# A nanobody against a PadR family regulator

The target is a DNA-binding PadR family transcriptional regulator from Deinococcus.

Target sequence, possibly one domain of the protein: MSLNMLMVLRALHQRLDDPYYGLELQRALGISNGALYPILDKLERAGYVMSHTEDIDESAEGRRRRRYFRLTASGIPFAETQLKAAMQTLGQGATA

Starting nanobody, numbered sequentially along the chain: QGQLVESGGGLVQPGGSLRLSCADAGDISSYLWMAWYRQAPGKERELVARITSQGFPYYADFVKGRFTISRDNAKSTLYLQMNSLKPEDTAMYYCARRDDYSWDPNEDLYWGQGTRVTVSA

Predicted complex (target, then binder):
Amino acid sequence: MSLNMLMVLRALHQRLDDPYYGLELQRALGISNGALYPILDKLERAGYVMSHTEDIDESAEGRRRRRYFRLTASGIPFAETQLKAAMQTLGQGATA
Amino acid sequence: QGQLVESGGGLVQPGGSLRLSCADAGDISSYLWMAWYRQAPGKERELVARITSQGFPYYADFVKGRFTISRDNAKSTLYLQMNSLKPEDTAMYYCARRDDYSWDPNEDLYWGQGTRVTVSA
Repeated sequence: MSLNMLMVLRALHQRLDDPYYGLELQRALGISNGALYPILDKLERAGYVMSHTEDIDESAEGRRRRRYFRLTASGIPFAETQLKAAMQTLGQGATA
Repeated sequence: QGQLVESGGGLVQPGGSLRLSCADAGDISSYLWMAWYRQAPGKERELVARITSQGFPYYADFVKGRFTISRDNAKSTLYLQMNSLKPEDTAMYYCARRDDYSWDPNEDLYWGQGTRVTVSA
């Protein structure tokens, strides 16, 4: 489990009912598109993340369609398991 | 259909405490997460705290350290322990749940009727 994947899981877990769109998530995490989107793609293929693209007229709105990302029903406990394991590793390093 | 019924609201002085309860006729262990929201007069409804099916909590920045969300699956009840209450905490408090996700980003939560909390000197 990479640090970047843990950061993505933590961010998505903080906003279960207020999903990030791609640029917003990139800005929140301070990582490149080249790092972010392969992680999101892997999580989506595994069934832990789902995405939804806005149904807007880009010409009328004067902007690009946004793609939003959120954890799936199975993604929530997956993220929690990974985050707990990461915290235990840091705690074991302090106490072991 | 489970109905969310909140209780435990009331009038309290600043610095006081209240415990809100939210009873659900259904099996709350099957929900994705449950939450407390609040709405002050003239303001938008805002998240206070949320707890997932595995017991993983999240708190809005403004309430961290003062409130504790918990649940009792055997009693089908969600709780919010509210300590060190401030006048700014005056609002209607709503229990909410997420049973399932869909691709509709505007899919509404299932809401209770609310319980009133008033914090005044």

All structures and effects on binding here are computed rather than measured, so they may be mistaken.

## CDR1 and CDR2 around the target's His13 and Leu16

Does leucine in place of the binder's Arg50 make the association less stable? Yes, it is predicted to become less stable. Arg50, in CDR2, hydrogen-bonds to the backbone of target His13 and rests against target Leu16. Leucine cannot form that bond and meets target Ile76 instead, in an altered pose. The starting design remains the template, the best design so far on which each round builds.

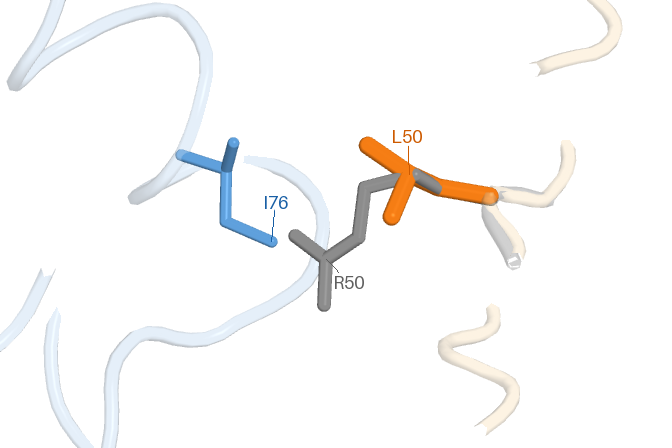
Leucine in place of Arg50 near target Ile76, with the old binder laid onto the new pose, the old side chain gray, the new one orange and target residues blue. Each close-up shows one of several predicted models, with close polar atoms joined by dashes; the description keeps to bonds found in a majority of the models.

What is the verdict on phenylalanine in place of Trp33 together with leucine in place of Phe56: a help, a hindrance or neither? A predicted hindrance, so both are dropped. The smaller side chains keep their target partners, Leu16 and Asp17 for position 33, and His13, Glu80 and Lys84 for position 56. Binder Gln54 trades its hydrogen bond to target Glu80 for a backbone hydrogen bond with target Lys84. Looser packing may be responsible, but neither mutation can be blamed alone.

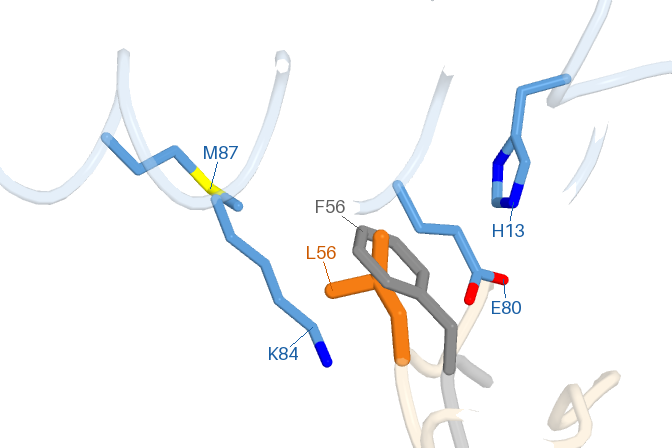
Leucine in place of Phe56, with target His13, Glu80, Lys84 and Met87.

## CDR3 against the target's Asp17 and strands

Lysine in place of Arg98, plus leucine in place of Tyr101: good idea or bad idea? Neither, really: predicted binding holds steady, and the template stays. Lysine preserves the salt bridge to target Asp17. Leucine still touches the target's Met50 and Thr72, but gives up tyrosine's contacts with Arg70 and Ile76 and its hydrogen bond to the Leu16 backbone.

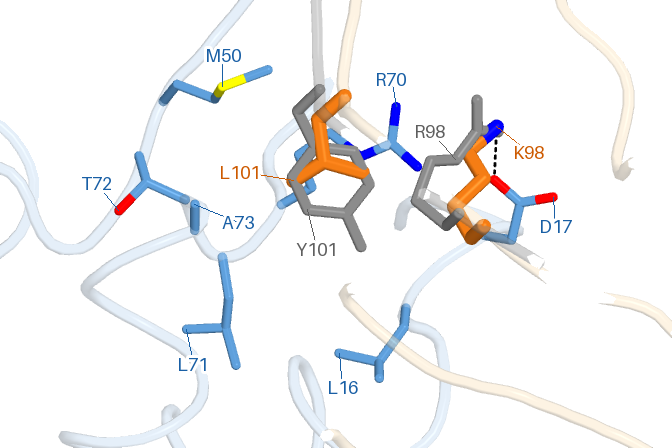
Lysine in place of Arg98 and leucine in place of Tyr101, with target residues including Asp17, Met50, Arg70 and Thr72.

Does phenylalanine in place of Arg98 cost us anything? Yes, some binding is predicted to be lost, so Arg98 stays. The uncharged ring cannot form the salt bridge to target Asp17 and finds no lasting partner, which suggests that positive charge matters here. Binder Gln54 also loses its hydrogen bond to the backbone of target Pro77.

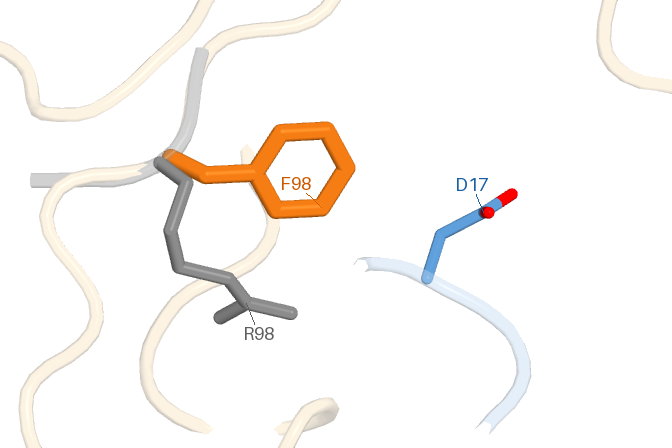
Phenylalanine in place of Arg98, with target Asp17.

Does binding get worse or better with arginine in place of Tyr101? Most likely neither, by the prediction, and the template is unchanged. Arginine holds none of tyrosine's contacts, binder Trp103 loses target His52, and binder Gln54 loses its bond to target Pro77. That so much can go without penalty suggests that tyrosine contributes little overall.

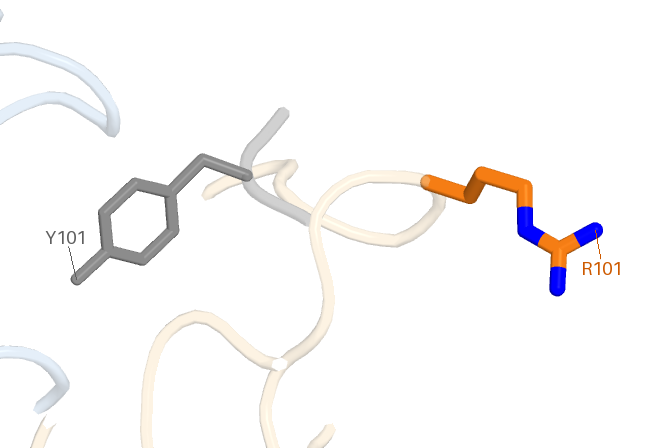
Arginine in place of Tyr101, with the old binder laid onto the new pose and no target residue close enough to draw.

Does leucine in place of Tyr101, on its own, make the association less stable? No, the modelled association becomes more stable, and this variant becomes the template. Leucine keeps only target Met50 and Thr72, and binder Gln54 again loses its bond to target Pro77. However, binder Trp33 now reaches target Ile76, and binder Trp103 reaches target Phe69. A compact hydrophobic side chain may let its neighbours settle closer. Since the same mutation brings no gain alongside Lys98, lysine probably serves less well than arginine there.

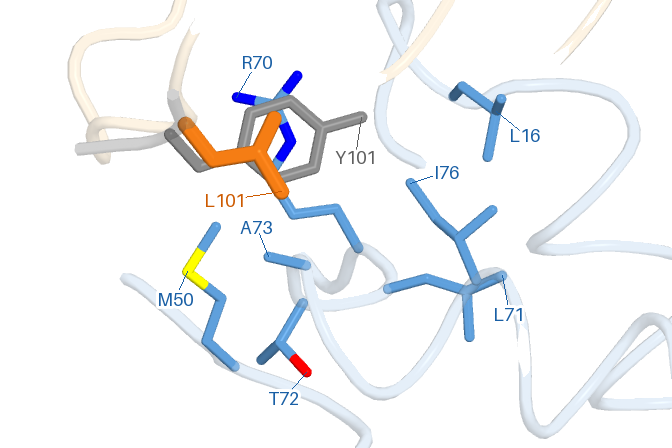
Leucine in place of Tyr101, with target residues including Leu16, Met50, Thr72 and Ile76.

## CDR2 along the target's helices

Is histidine in place of Tyr58 a help, a hindrance or neither? Neither, according to the prediction, so the template keeps tyrosine. Both rings lie against target Gln14, and the smaller one seems to do the job equally well.

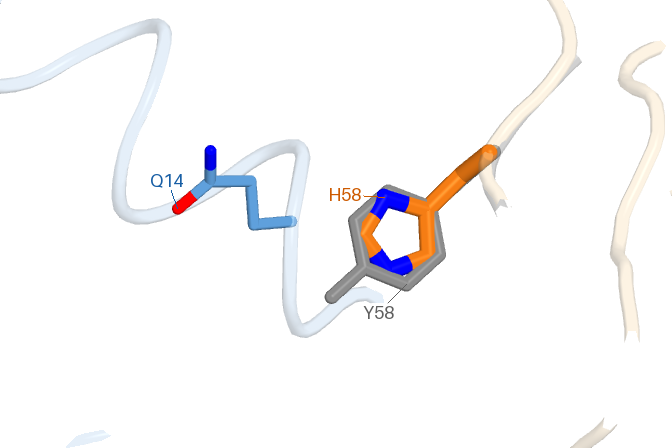
Histidine in place of Tyr58, with target Gln14.

Isoleucine in place of Thr52: good idea or bad idea? Bad idea: predicted binding drops sharply, and Thr52 stays. Threonine sits against the target's Ile76 and Glu80 and hydrogen-bonds to the latter. Isoleucine adds bulk and removes the hydroxyl, either of which could spoil a snug polar site. The variant cannot be placed reliably on the target, so its contacts are unknown.

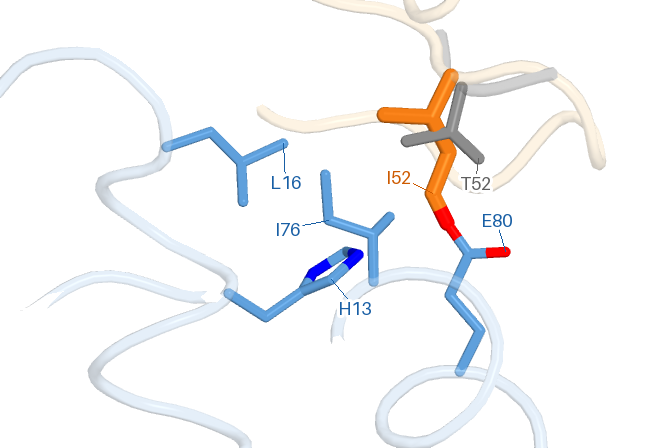
Isoleucine in place of Thr52, with target His13, Leu16, Ile76 and Glu80.

Does arginine in place of Ser53, combined with threonine in place of Gln54, cost us anything? No, the pair gains predicted binding, and both enter the template. Position 53 has no stable target contact before or after. Thr54 keeps the hydrogen bond to target Glu80 while giving up glutamine's contact with target Pro77. A shorter side chain might hold that bond with less loss of freedom, but the two mutations are not tested separately.

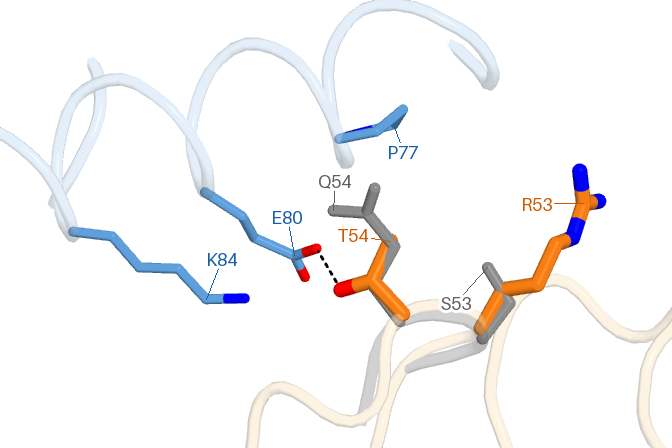
Arginine in place of Ser53 and threonine in place of Gln54, with target Pro77, Glu80 and Lys84.

Is binding worse or better with lysine in place of Arg50? It is predicted to be far worse, so arginine stays. In this template, Arg50 hydrogen-bonds to the backbones of target His13 and Gln14. Lysine keeps the charge, the Gln14 bond and the contact with target Leu16, but loses the His13 bond. Charge alone seems insufficient, perhaps because the site needs arginine's reach and its several hydrogen-bond donors.

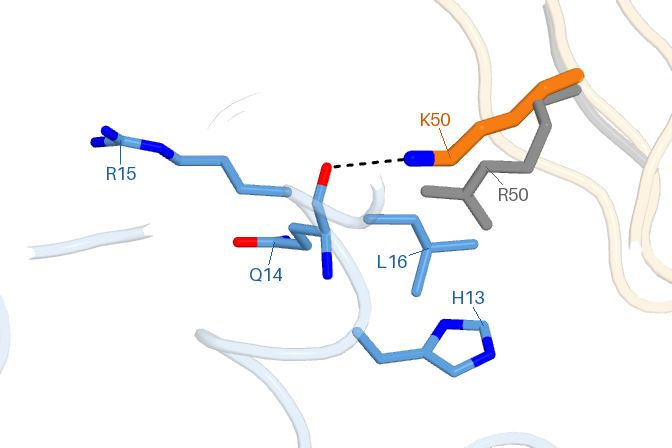
Lysine in place of Arg50, with target His13, Gln14, Arg15 and Leu16.

## The CDR3 flank and the target's Gln14 to Asp17 stretch

Does glycine in place of Asp108 destabilize the association? No, the computed association is more stable, and Gly108 joins the template. Neither residue makes a lasting target contact from this CDR3 position, so contacts do not explain the gain. Greater loop flexibility or the removal of a negative charge could contribute.

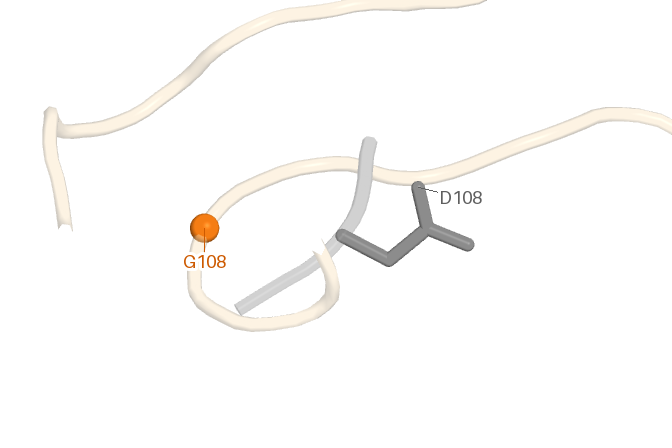
Glycine in place of Asp108, with the old binder laid onto the new pose and no target residue near enough to show.

What about glutamate in place of Leu109: a help, a hindrance or neither? Neither, in the prediction, and the mutation is left out. Leu109, in CDR3, only grazes target Asp17. Glutamate puts a second negative charge near that residue, yet any repulsion appears too weak to matter.

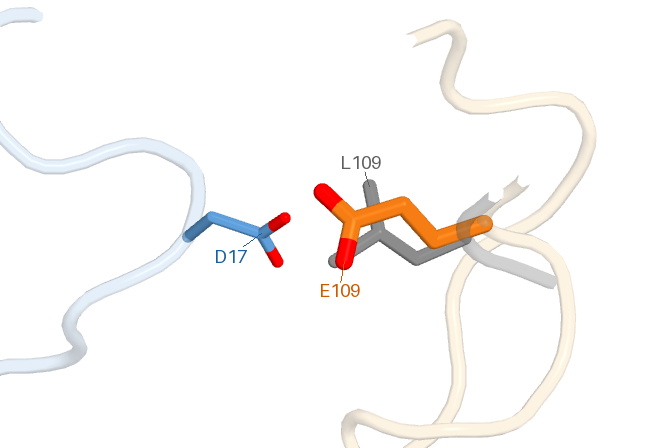
Glutamate in place of Leu109, with target Asp17.

Arginine in place of Trp33: good idea or bad idea? Bad idea: modelled binding falls steeply, and tryptophan stays. Its broad ring, in CDR1, spans the target's Leu16, Asp17 and Ile76, whereas arginine offers only a salt bridge to Asp17. Binder Leu32 also loses target Ala73, and binder Leu101 exchanges target Met50 for Arg70. The new charge pair apparently cannot repay the lost hydrophobic packing.

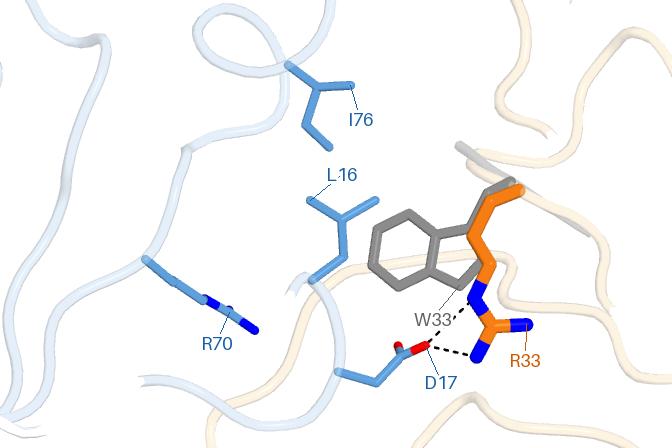
Arginine in place of Trp33, with target Leu16, Asp17, Arg70 and Ile76.

Does threonine in place of Tyr58 cost us anything? No cost is predicted, but no gain either, so the template stands. Tyrosine's packing against target Gln14 gives way to a light brush with target His13 and Gln14, while binder Arg50 picks up a hydrogen bond to the Gln14 backbone. A ring seems optional here.

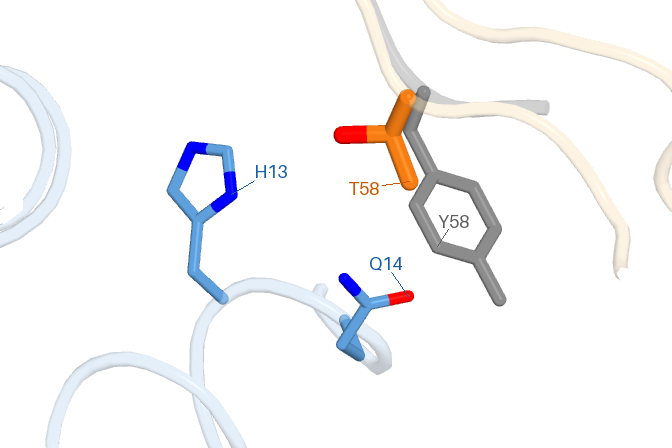
Threonine in place of Tyr58, with target His13 and Gln14.

## Around the target's Arg70 and His13

Does binding get worse or better with phenylalanine in place of Leu101? Worse, the prediction says, so leucine stays. The ring keeps the target's Thr72 and adds Arg70, Ala73 and Ile76, but leaves Met50, and binder Leu32 loses its own contact with Ala73. Like tyrosine, phenylalanine touches more residues than leucine yet fares less well, perhaps because a ring here crowds its neighbours.

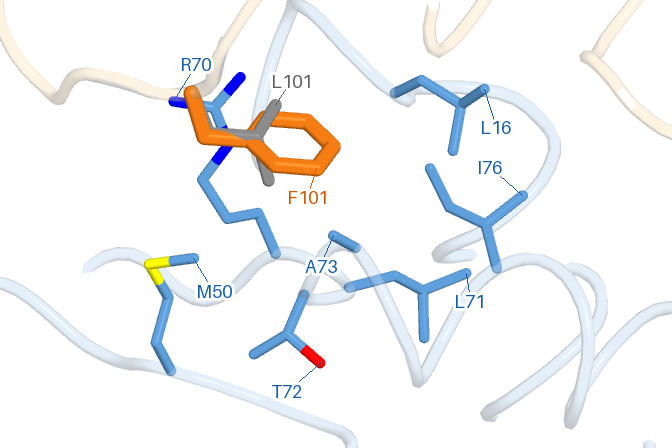
Phenylalanine in place of Leu101, with target residues including Met50, Arg70, Thr72, Ala73 and Ile76.

Does isoleucine in place of Ser102 make the association less stable? Yes, it is expected to, and serine is retained. Ser102, in CDR3, makes a backbone hydrogen bond with target Arg70, which isoleucine only skims. The branched side chain may shift the loop, and a new hydrogen bond from binder Trp33 to target Asp17 apparently does not compensate.

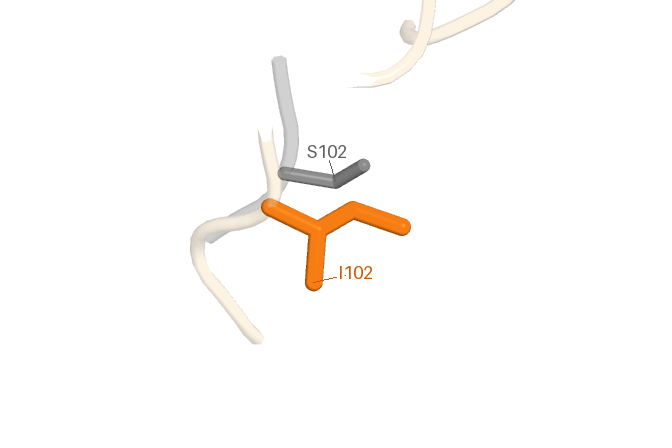
Isoleucine in place of Ser102, with no target residue close enough to draw.

Is serine in place of Pro105 a help, a hindrance or neither? Neither, really: computed binding is about the same, and the template keeps proline. Neither residue holds onto the target, and this part of CDR3 does not seem to need proline's rigidity.

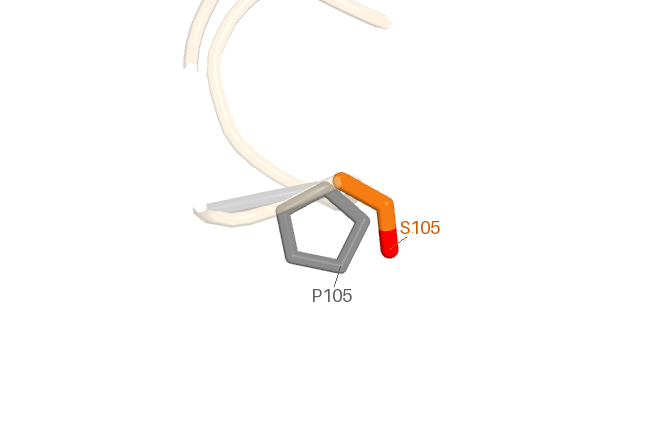
Serine in place of Pro105, with no target residue near enough to show.

Tyrosine in place of Arg50: good idea or bad idea? Bad idea: predicted binding drops, and the mutation is set aside. Tyrosine still leans on target Leu16 but makes no hydrogen bond to the backbone of target His13. All three replacements for Arg50 lose that bond, which points to its importance, though the contacts do not explain why lysine's loss is so large.

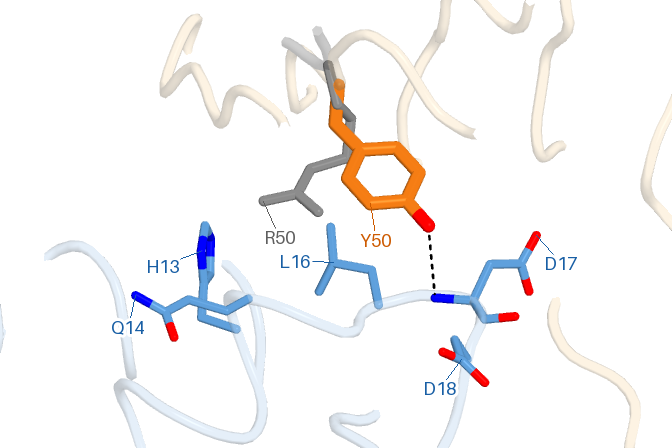
Tyrosine in place of Arg50, with target His13, Gln14, Leu16, Asp17 and Asp18.

## The whole interface

The best design carries arginine in place of Ser53, threonine in place of Gln54, leucine in place of Tyr101 and glycine in place of Asp108. It is predicted to bind far better than the starting nanobody, and its interface is modelled with confidence.

Its sequence: QGQLVESGGGLVQPGGSLRLSCADAGDISSYLWMAWYRQAPGKERELVARITRTGFPYYADFVKGRFTISRDNAKSTLYLQMNSLKPEDTAMYYCARRDDLSWDPNEGLYWGQGTRVTVSA

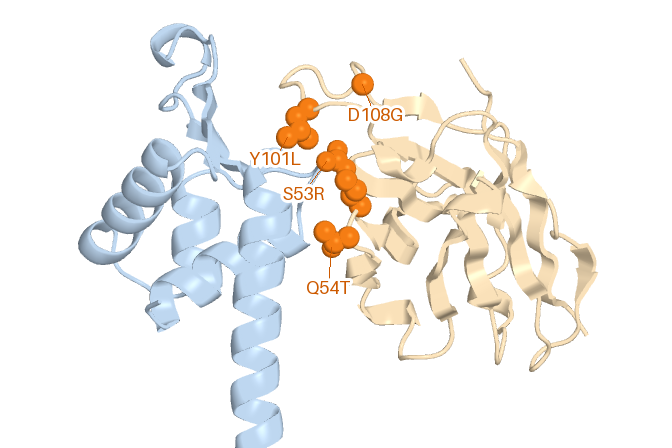
The whole final complex, with the target pale blue, the binder pale orange and the side chains that differ from the start as orange spheres.

Toward the target's His13 to Asp17 stretch, the predictions favor arginine at binder position 50 to bond with the His13 backbone, tryptophan at 33 to cover Leu16, Asp17 and nearby Ile76, and arginine at 98 to pair with Asp17. Toward target Glu80, they favor a small hydroxyl-bearing side chain at 52, and Thr54 as a second hydrogen-bond partner when accompanied by Arg53. Binder Phe56 packs alongside, though it is never varied alone.

In CDR3, the predictions favor leucine at 101 against target Met50 and Thr72, serine at 102 beside target Arg70, and glycine at 108, away from direct contact. Binder Trp103 spreads across the target's strands and, in CDR1, Leu32 meets target Ala73, but neither is tested. Binder positions 58, 105 and 109 tolerate the mutations tried.

The changes to avoid in the binder, on these predictions, are replacing Arg50 even with lysine, putting a larger nonpolar side chain at 52 or 102, trading Trp33's packing for a salt bridge, removing the charge at 98, and placing an aromatic ring at 101.